The target is a DUF1844 domain-containing protein from Planctomycetota.

Target sequence: MPATIQAPLDMVESIAAMRLPPKADGYLQNLMDRNNEGDLTEQEREELEALVEISETIALLRSQALDLLGRRP
Starting binder, a nanobody numbered sequentially along the chain shown: QVQLVETGGGLVQAGGSLRLSCATSGFTFNYDIRGWYRQAPGKERELVASITSRGRTNYADSVKGRFTISRDNAKNTISLEMNSLKPDDTAVYYCNIEDVVHPENTNWGQGTQVTVSS

Predicted starting complex, target first:
Amino acid sequence: MPATIQAPLDMVESIAAMRLPPKADGYLQNLMDRNNEGDLTEQEREELEALVEISETIALLRSQALDLLGRRP
Amino acid sequence: QVQLVETGGGLVQAGGSLRLSCATSGFTFNYDIRGWYRQAPGKERELVASITSRGRTNYADSVKGRFTISRDNAKNTISLEMNSLKPDDTAVYYCNIEDVVHPENTNWGQGTQVTVSS
């Protein structure tokens, strides 16, 4: 049998509501805007890639949590 | 404003194959998740497959090994290759785009009917 665990409903709902914290979101938005203008240093490009990877991970977890809750996005 | 148009639906015999396509036009997000959802009569809309801008994929257990999602960023399209179709796959299939950072910024197509006969 596949390994599963039981989890509190409010924990799954918290994952479904997960977002970047406001300061991280603001920095990511700033980096994306400046990237579109060609205005990033190499260090800032690396930071952008890391924040995008984190954001994609959060989005995929959120999608899985919504599916478990029987909710569409 | 984003517009999504699904194509490729139709009637197919069980065991057959079908390829859905979704064309996106208008403004797009810097990074997004695009996906296929389906809704059968009397059921909730459910995730079938999703794919990020960087190519990371997720599949519903019921379609793993049979369906493949793919993405062409140059053409601004996603596709769903559906093999070994079963009557239980009968549904309206919707494509969807969601901003990775702000998921409230999400858009849906009108849907395409897939019907699998025995």

All structures and binding effects described here are computed estimates from a structure prediction model, not measurements.

Trial 1 tested the edit F29->Y in the binder's first binding loop, CDR1. In the starting design, F29 had no lasting contact with the target. Binding verdict, F29->Y in the binder: predicted steady. The starting design therefore remained the best design so far. The new Y29 had no lasting target contact either. The edit adds only a polar hydroxyl to an aromatic ring, and with the ring away from the interface, that group probably had nothing on the target to act on.

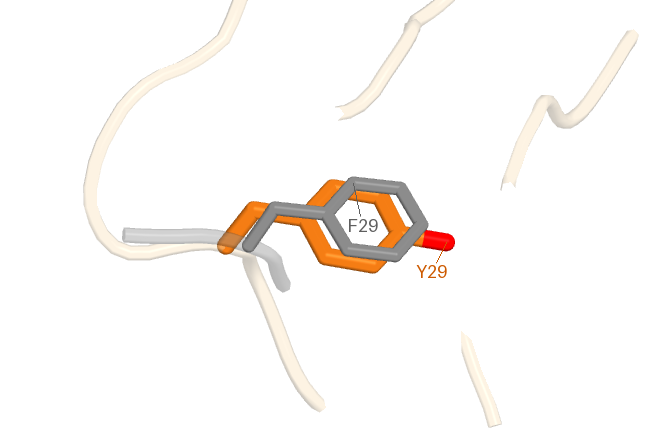
Close-up of F29->Y, with the old side chain in gray and the new one in orange; no target residue (blue) is close enough to be drawn. Only one of the repeated predictions is pictured each time, with dashes for its possible hydrogen bonds; the text counts only contacts that most of the models share.

Trial 2 tested H102->R in CDR3, the third binding loop. The binder's H102 had only a marginal contact with the target's D25. After H102->R, the binder was predicted to show parity in affinity with the best design so far, and the edit was not carried forward. The new R102 formed a salt bridge with D25 and packed against the target's Q29. Opposite charges suit each other here, but the contacts do not explain why the added pairing brought no predicted gain.

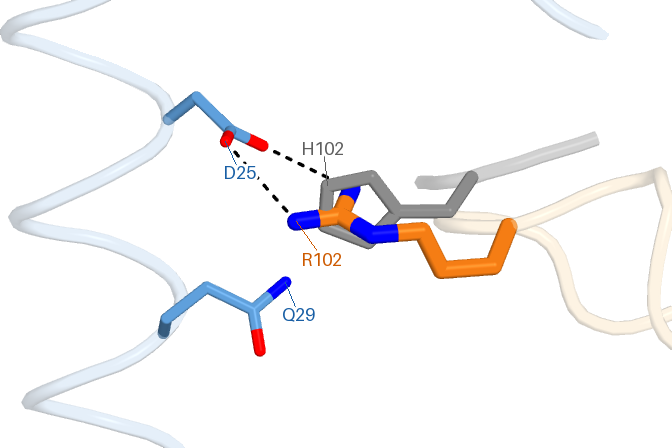
Close-up of H102->R beside target residues D25 and Q29.

Trial 3 tested R54->N in CDR2, the second binding loop. The binder's R54 formed a salt bridge with the target's E49 and packed against E56, another acidic residue. The binder bearing R54->N was predicted to engage the target less tightly than the best design so far, which stayed in place. The model did not place the variant reliably enough for the contacts of N54 to be read. Asparagine is shorter and uncharged, so the loss of the charge pairing with E49 probably contributed.

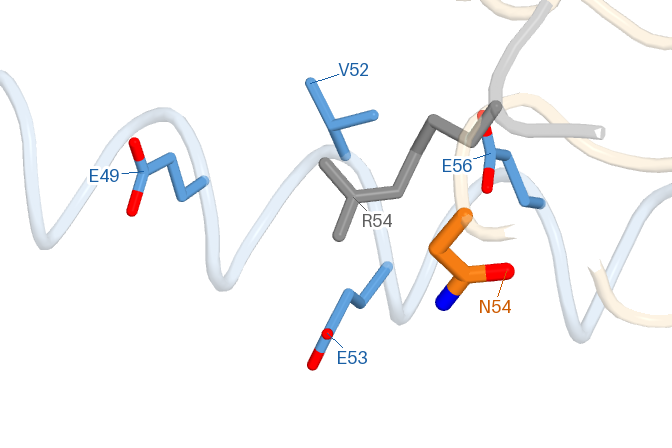
Close-up of R54->N with target residues E49, V52, E53 and E56.

Trial 4 tested V100->I in CDR3. The binder's V100 packed against the target's S55 and E56. The edit V100->I likely favored complex formation, by the model's prediction, and the variant became the best design so far. I100 kept both packing contacts, and its backbone gained a hydrogen bond to the target's R62. Elsewhere, the binder's R54 now also packed against the target's V52 and E53, and its backbone hydrogen-bonded to E56. Isoleucine is slightly larger than valine and equally nonpolar, so it probably filled the space here more fully.

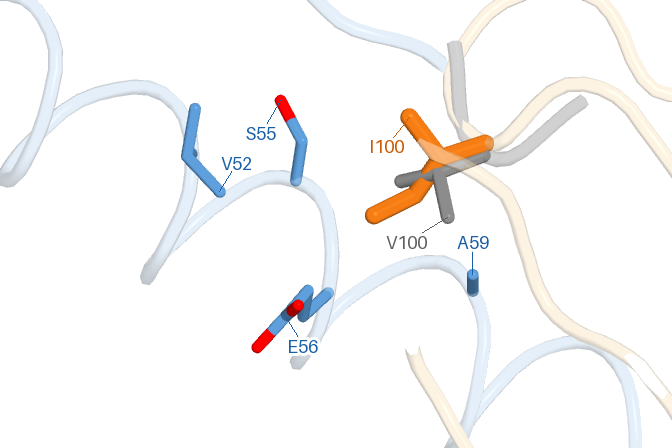
Close-up of V100->I with target residues V52, S55, E56 and A59.

Trial 5 tested E98->T, also in CDR3. The binder's E98 formed a salt bridge with the target's R62. For the E98->T variant, the interface with the target was predicted to bind worse, so I100 remained the only change carried. T98 made no lasting contact with the target, and the binder's R54 no longer packed against the target's E53. Threonine has no charge to offer R62, and the lost salt bridge is the likeliest reason for the decline.

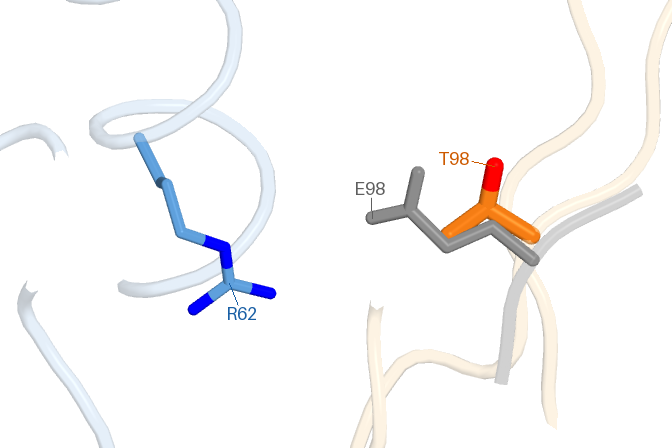
Close-up of E98->T beside target residue R62.

Trial 6 returned to CDR2 with R54->Y. In the best design so far, the binder's R54 packed against the target's V52, E53 and E56, and its backbone hydrogen-bonded to E56. If one had to sum up the predicted effect of R54->Y in a word, it would be worse, and by a large margin. The edit was dropped. The model gave no dependable placement for Y54, so its contacts cannot be described. A bulky, uncharged aromatic ring was probably a poor substitute for a positive charge among acidic residues.

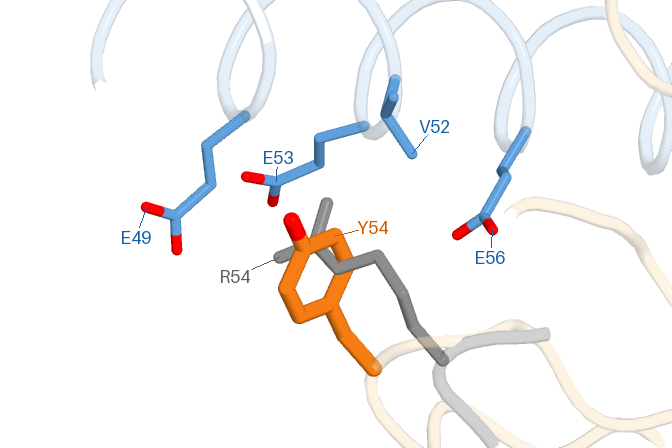
Close-up of R54->Y with target residues E49, V52, E53 and E56.

Trial 7 tested T52->V in CDR2. The binder's T52 hydrogen-bonded to the target's E56 and packed against E56 and L60. Binding verdict, T52->V in the binder: predicted improved. The variant, carrying both V52 and I100, became the best design so far. The binder's V52 kept the packing but gave up the hydrogen bond. Elsewhere, the backbones of the binder's L47 and S53 gained hydrogen bonds to the target's D67 and E56, and L47 also packed against D67. In exchange, the binder's R54 lost its packing on E53, and R56 lost a hydrogen bond to the backbone of E53 and its packing on E56. A nonpolar side chain probably suits the neighboring L60 better than a polar one.

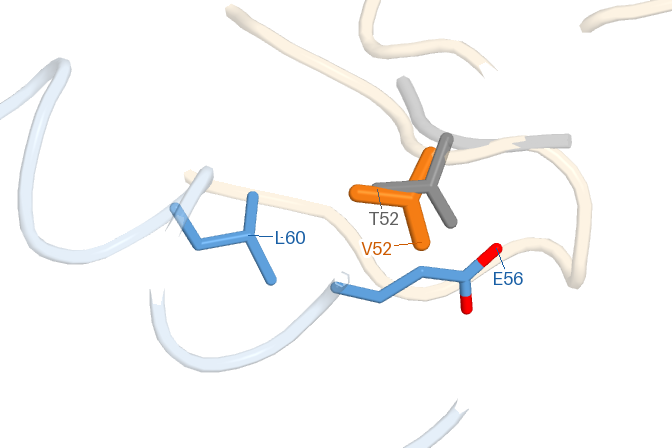
Close-up of T52->V with target residues E56 and L60.

Trial 8 tested N30->M in CDR1. The binder's N30 packed against the target's M32 and hydrogen-bonded to N36. After N30->M, the binder was predicted to show a loss in affinity relative to the best design so far, which was kept. M30 still packed against M32, but the hydrogen bond to N36 was gone, as was one from the backbone of the binder's R45 to the target's R72. Methionine's nonpolar side chain cannot replace the polar contact with N36, which probably accounts for at least part of the loss.

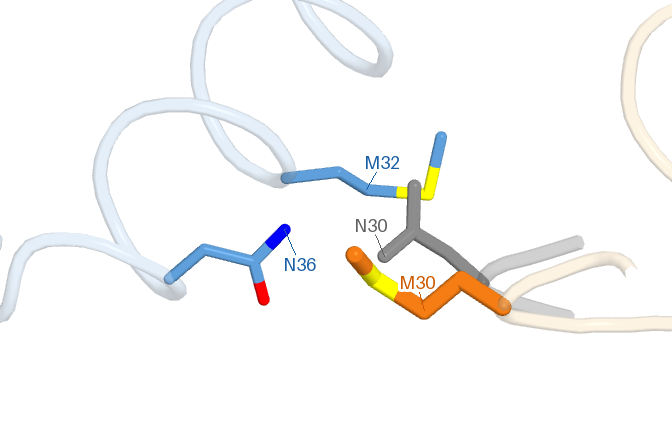
Close-up of N30->M with target residues M32 and N36.

Trial 9 tested P103->R in CDR3. The binder's P103 packed against two basic target residues, R19 and R62. The binder bearing P103->R was predicted to engage the target far less tightly than the best design so far, and the proline was retained. R103 sat close to R62, which carries the same positive charge. Repulsion between the two is the likely problem, where the uncharged proline had packed without conflict.

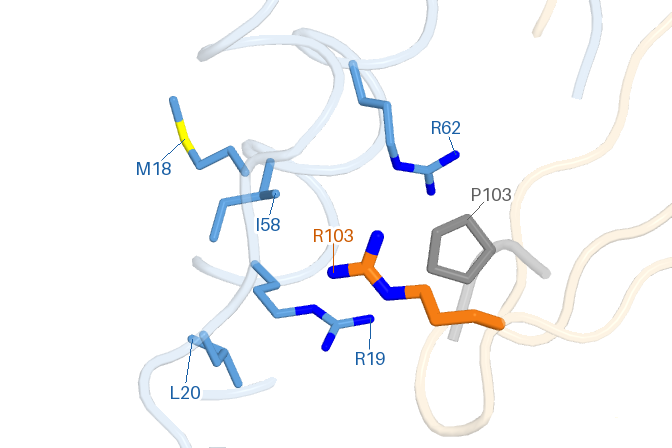
Close-up of P103->R with target residues M18, R19, L20, I58 and R62.

Trial 10 tested E98->R, reversing the charge of the CDR3 residue that paired with the target's R62. The edit likely disfavored complex formation, by the model's prediction, and E98 was kept. The binder's pose shifted. R98 packed against the target's S63 and formed a salt bridge with D67, while the binder's Y37 and E44 gained contacts with D67 and R71, respectively. Lost were the packing of Y37 on R72 and the backbone hydrogen bonds from R45 to R72 and from L47 to D67. The new charge pair apparently did not repay the loss of the one with R62. The uncharged T98 had also been predicted to bind worse, which fits a preference for negative charge here.

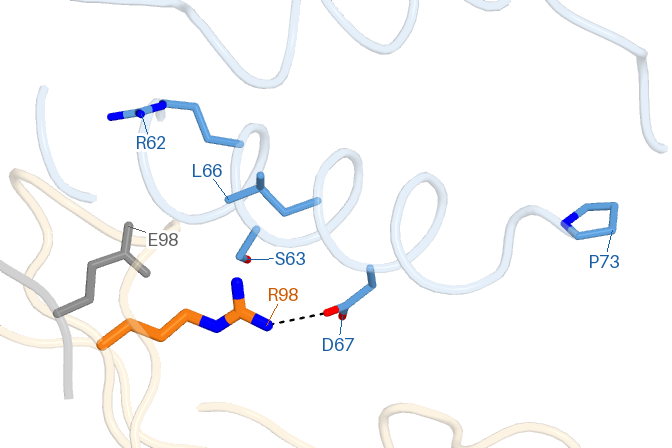
Close-up of E98->R with target residues R62, S63, L66, D67 and P73.

Trial 11 tested N58->V in CDR2. The binder's N58 hydrogen-bonded to the target's Q64 and packed against it. For the N58->V variant, the interface with the target was predicted to bind no differently, so the best design so far did not change. V58 lost the hydrogen bond but still packed against Q64 and added packing on L60. A polar contact was exchanged for a nonpolar one, and the two probably offset each other.

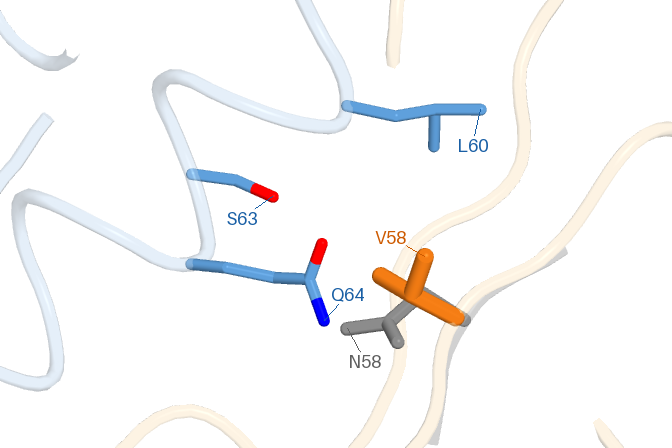
Close-up of N58->V with target residues L60, S63 and Q64.

Trial 12 tested T106->V, near the end of CDR3. The binder's T106 had no more than a glancing contact with the target's P73. If one had to sum up the predicted effect of T106->V in a word, it would be better. The variant became the best design so far, now carrying V52, I100 and V106. V106 itself had no lasting target contact. The gains appeared elsewhere: the binder's V101 packed against the target's L20, and H102 hydrogen-bonded to D25. The contacts do not show how the edit led to these changes, so the cause remains unclear.

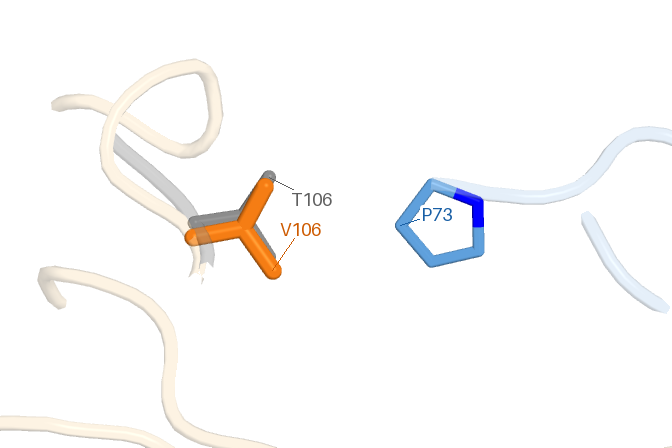
Close-up of T106->V beside target residue P73.

Trial 13 repeated N58->V, this time in the design carrying V106. As before, the binder's N58 hydrogen-bonded to the target's Q64 and packed against it. Binding verdict, N58->V in the binder: predicted steady. Asparagine was kept. V58 again packed against L60 and Q64 without the hydrogen bond. Around it, the binder's R45 packed against R72, V106 packed against P73, and H102 hydrogen-bonded to Q29 instead of D25, while V101 lost its packing on L20. The same exchange of polar for nonpolar contact probably balanced out again.

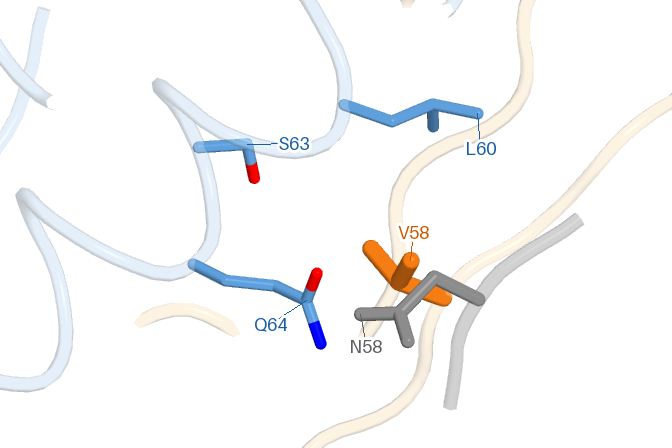
Close-up of N58->V in the design carrying V106, with target residues L60, S63 and Q64.

Trial 14 tested I33->D in CDR1. The binder's I33 packed against the target's A59 and L60, both nonpolar. After I33->D, the binder was predicted to show a large loss in affinity relative to the best design so far, and the edit was rejected. No trustworthy placement was available for D33. A negative charge is poorly suited to nonpolar surroundings, which probably explains the result.

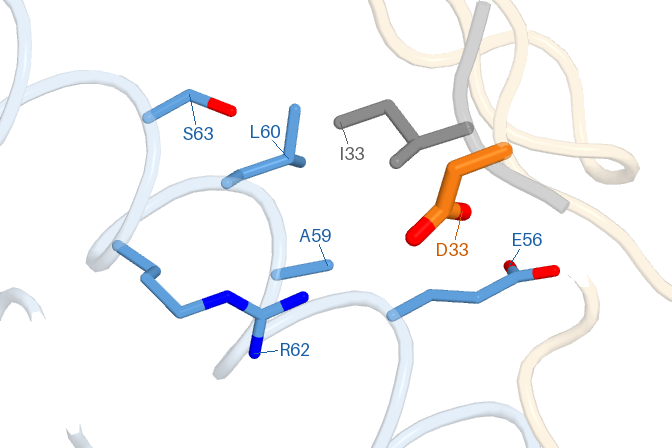
Close-up of I33->D with target residues E56, A59, L60, R62 and S63.

Trial 15 tested I100->P at a CDR3 position already changed once. The binder's I100 packed against the target's S55, E56 and A59. The binder bearing I100->P was predicted to engage the target far less tightly than the best design so far, so I100 stayed. The model could not settle on a placement for P100. Proline is smaller than isoleucine, and its ring restricts the backbone, so it probably could not fill the same space.

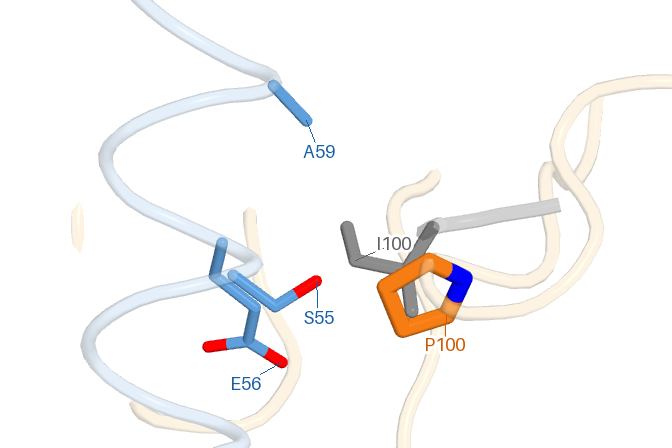
Close-up of I100->P with target residues S55, E56 and A59.

Trial 16 tested Y31->N in CDR1. The binder's Y31 packed against the target's M32 and V52. The edit Y31->N likely disfavored complex formation strongly, by the model's prediction, and it was not adopted. The contacts of N31 could not be assigned with any assurance. Asparagine is smaller, more polar and has no aromatic ring, so it probably could not cover these two nonpolar residues as tyrosine did.

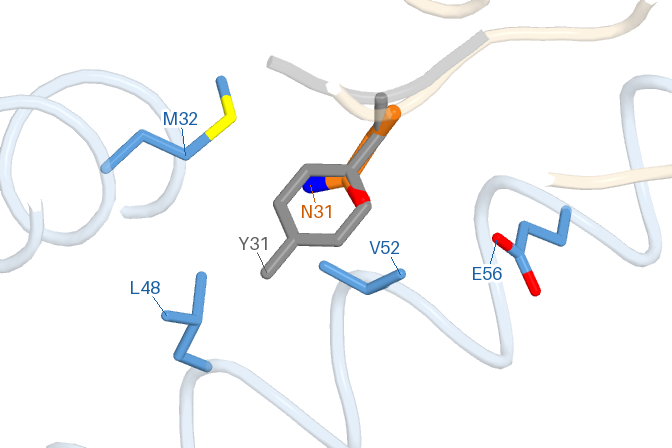
Close-up of Y31->N, the variant laid onto the earlier design's pose, with target residues M32, L48, V52 and E56.

Trial 17 tested I33->V, a milder change at the CDR1 position that packed against the target's A59 and L60. For the I33->V variant, the interface with the target was predicted to bind worse, and isoleucine was kept. V33 retained only weak contact with A59 and L60. Valine is nonpolar but smaller than isoleucine, so it probably left this spot underfilled.

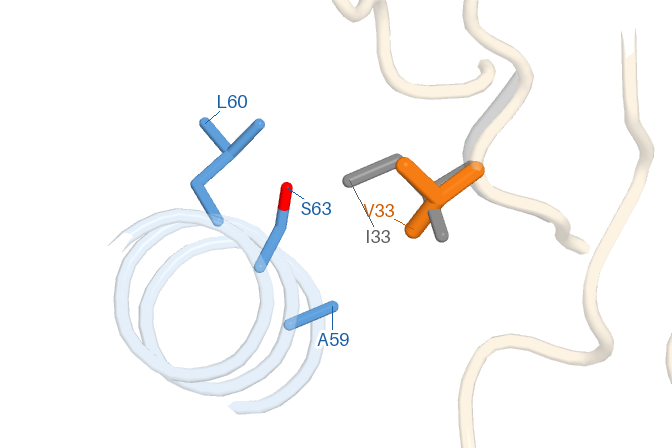
Close-up of I33->V with target residues A59, L60 and S63.

Trial 18 tested R54->S in CDR2. In the best design so far, the side chain of the binder's R54 hydrogen-bonded to the backbone of the target's E49 and packed against V52 and E56, while its own backbone hydrogen-bonded to E56. If one had to sum up the predicted effect of R54->S in a word, it would be neutral, and the arginine remained. S54 kept the backbone hydrogen bond to E56 and added one from its side chain, although the binder's L47 lost its backbone hydrogen bond to D67. Serine is small and polar, and its new bond with E56 probably offset the lost arginine contacts.

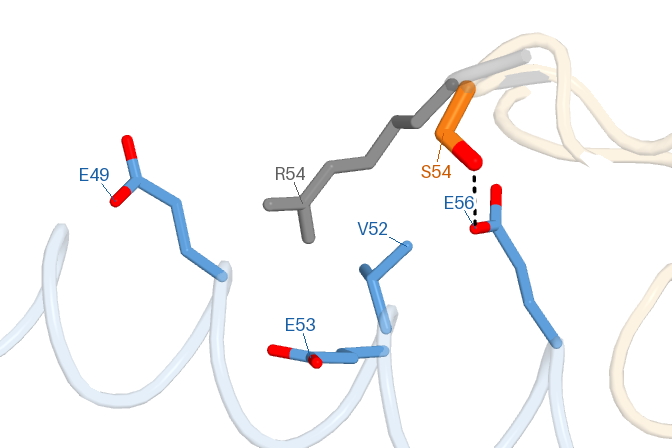
Close-up of R54->S with target residues E49, V52, E53 and E56.

The overall best design was the one reached in trial 12, with T52->V, V100->I and T106->V. It was predicted to bind far better than the starting design.

Final binder sequence: QVQLVETGGGLVQAGGSLRLSCATSGFTFNYDIRGWYRQAPGKERELVASIVSRGRTNYADSVKGRFTISRDNAKNTISLEMNSLKPDDTAVYYCNIEDIVHPENVNWGQGTQVTVSS

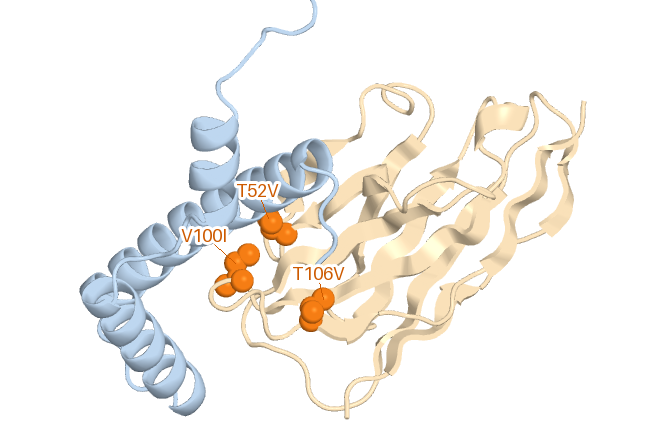
The whole final complex, with the target in pale blue, the binder in pale orange, and the side chains that differ from the start shown as orange spheres.

Taken together, the predictions favor a binder that matches a mixed surface, with nonpolar patches set among charged residues. In CDR1, position 31 favors a large aromatic side chain against the target's M32 and V52. Position 33 favors isoleucine against A59 and L60, since valine was predicted to be worse and aspartate far worse. At position 30, asparagine was favored over methionine, probably for its hydrogen bond to N36.

In CDR2, position 52 favors a nonpolar valine near L60. Position 54 is less clear-cut. Arginine suits the acidic stretch around E49, E53 and E56, and serine matched it in the later design. Asparagine was worse and tyrosine far worse, but both were tried in earlier designs. Position 58 accepts asparagine or valine.

In CDR3, position 98 favors the negative charge of glutamate opposite R62. Position 100 favors isoleucine, which was predicted to be better than valine and far better than proline. Position 103 favors proline beside R19 and R62, and position 102 tolerates histidine or arginine near D25. Valine at position 106 was also favored, for reasons the contacts leave open.

The changes to avoid are added positive charge next to R62, charged or undersized side chains against A59 and L60, and loss of the aromatic ring at position 31. Other modelled contacts, such as W108 of the binder against the target's P73 and R56 against T57 and L60, were never varied, so their importance remains untested.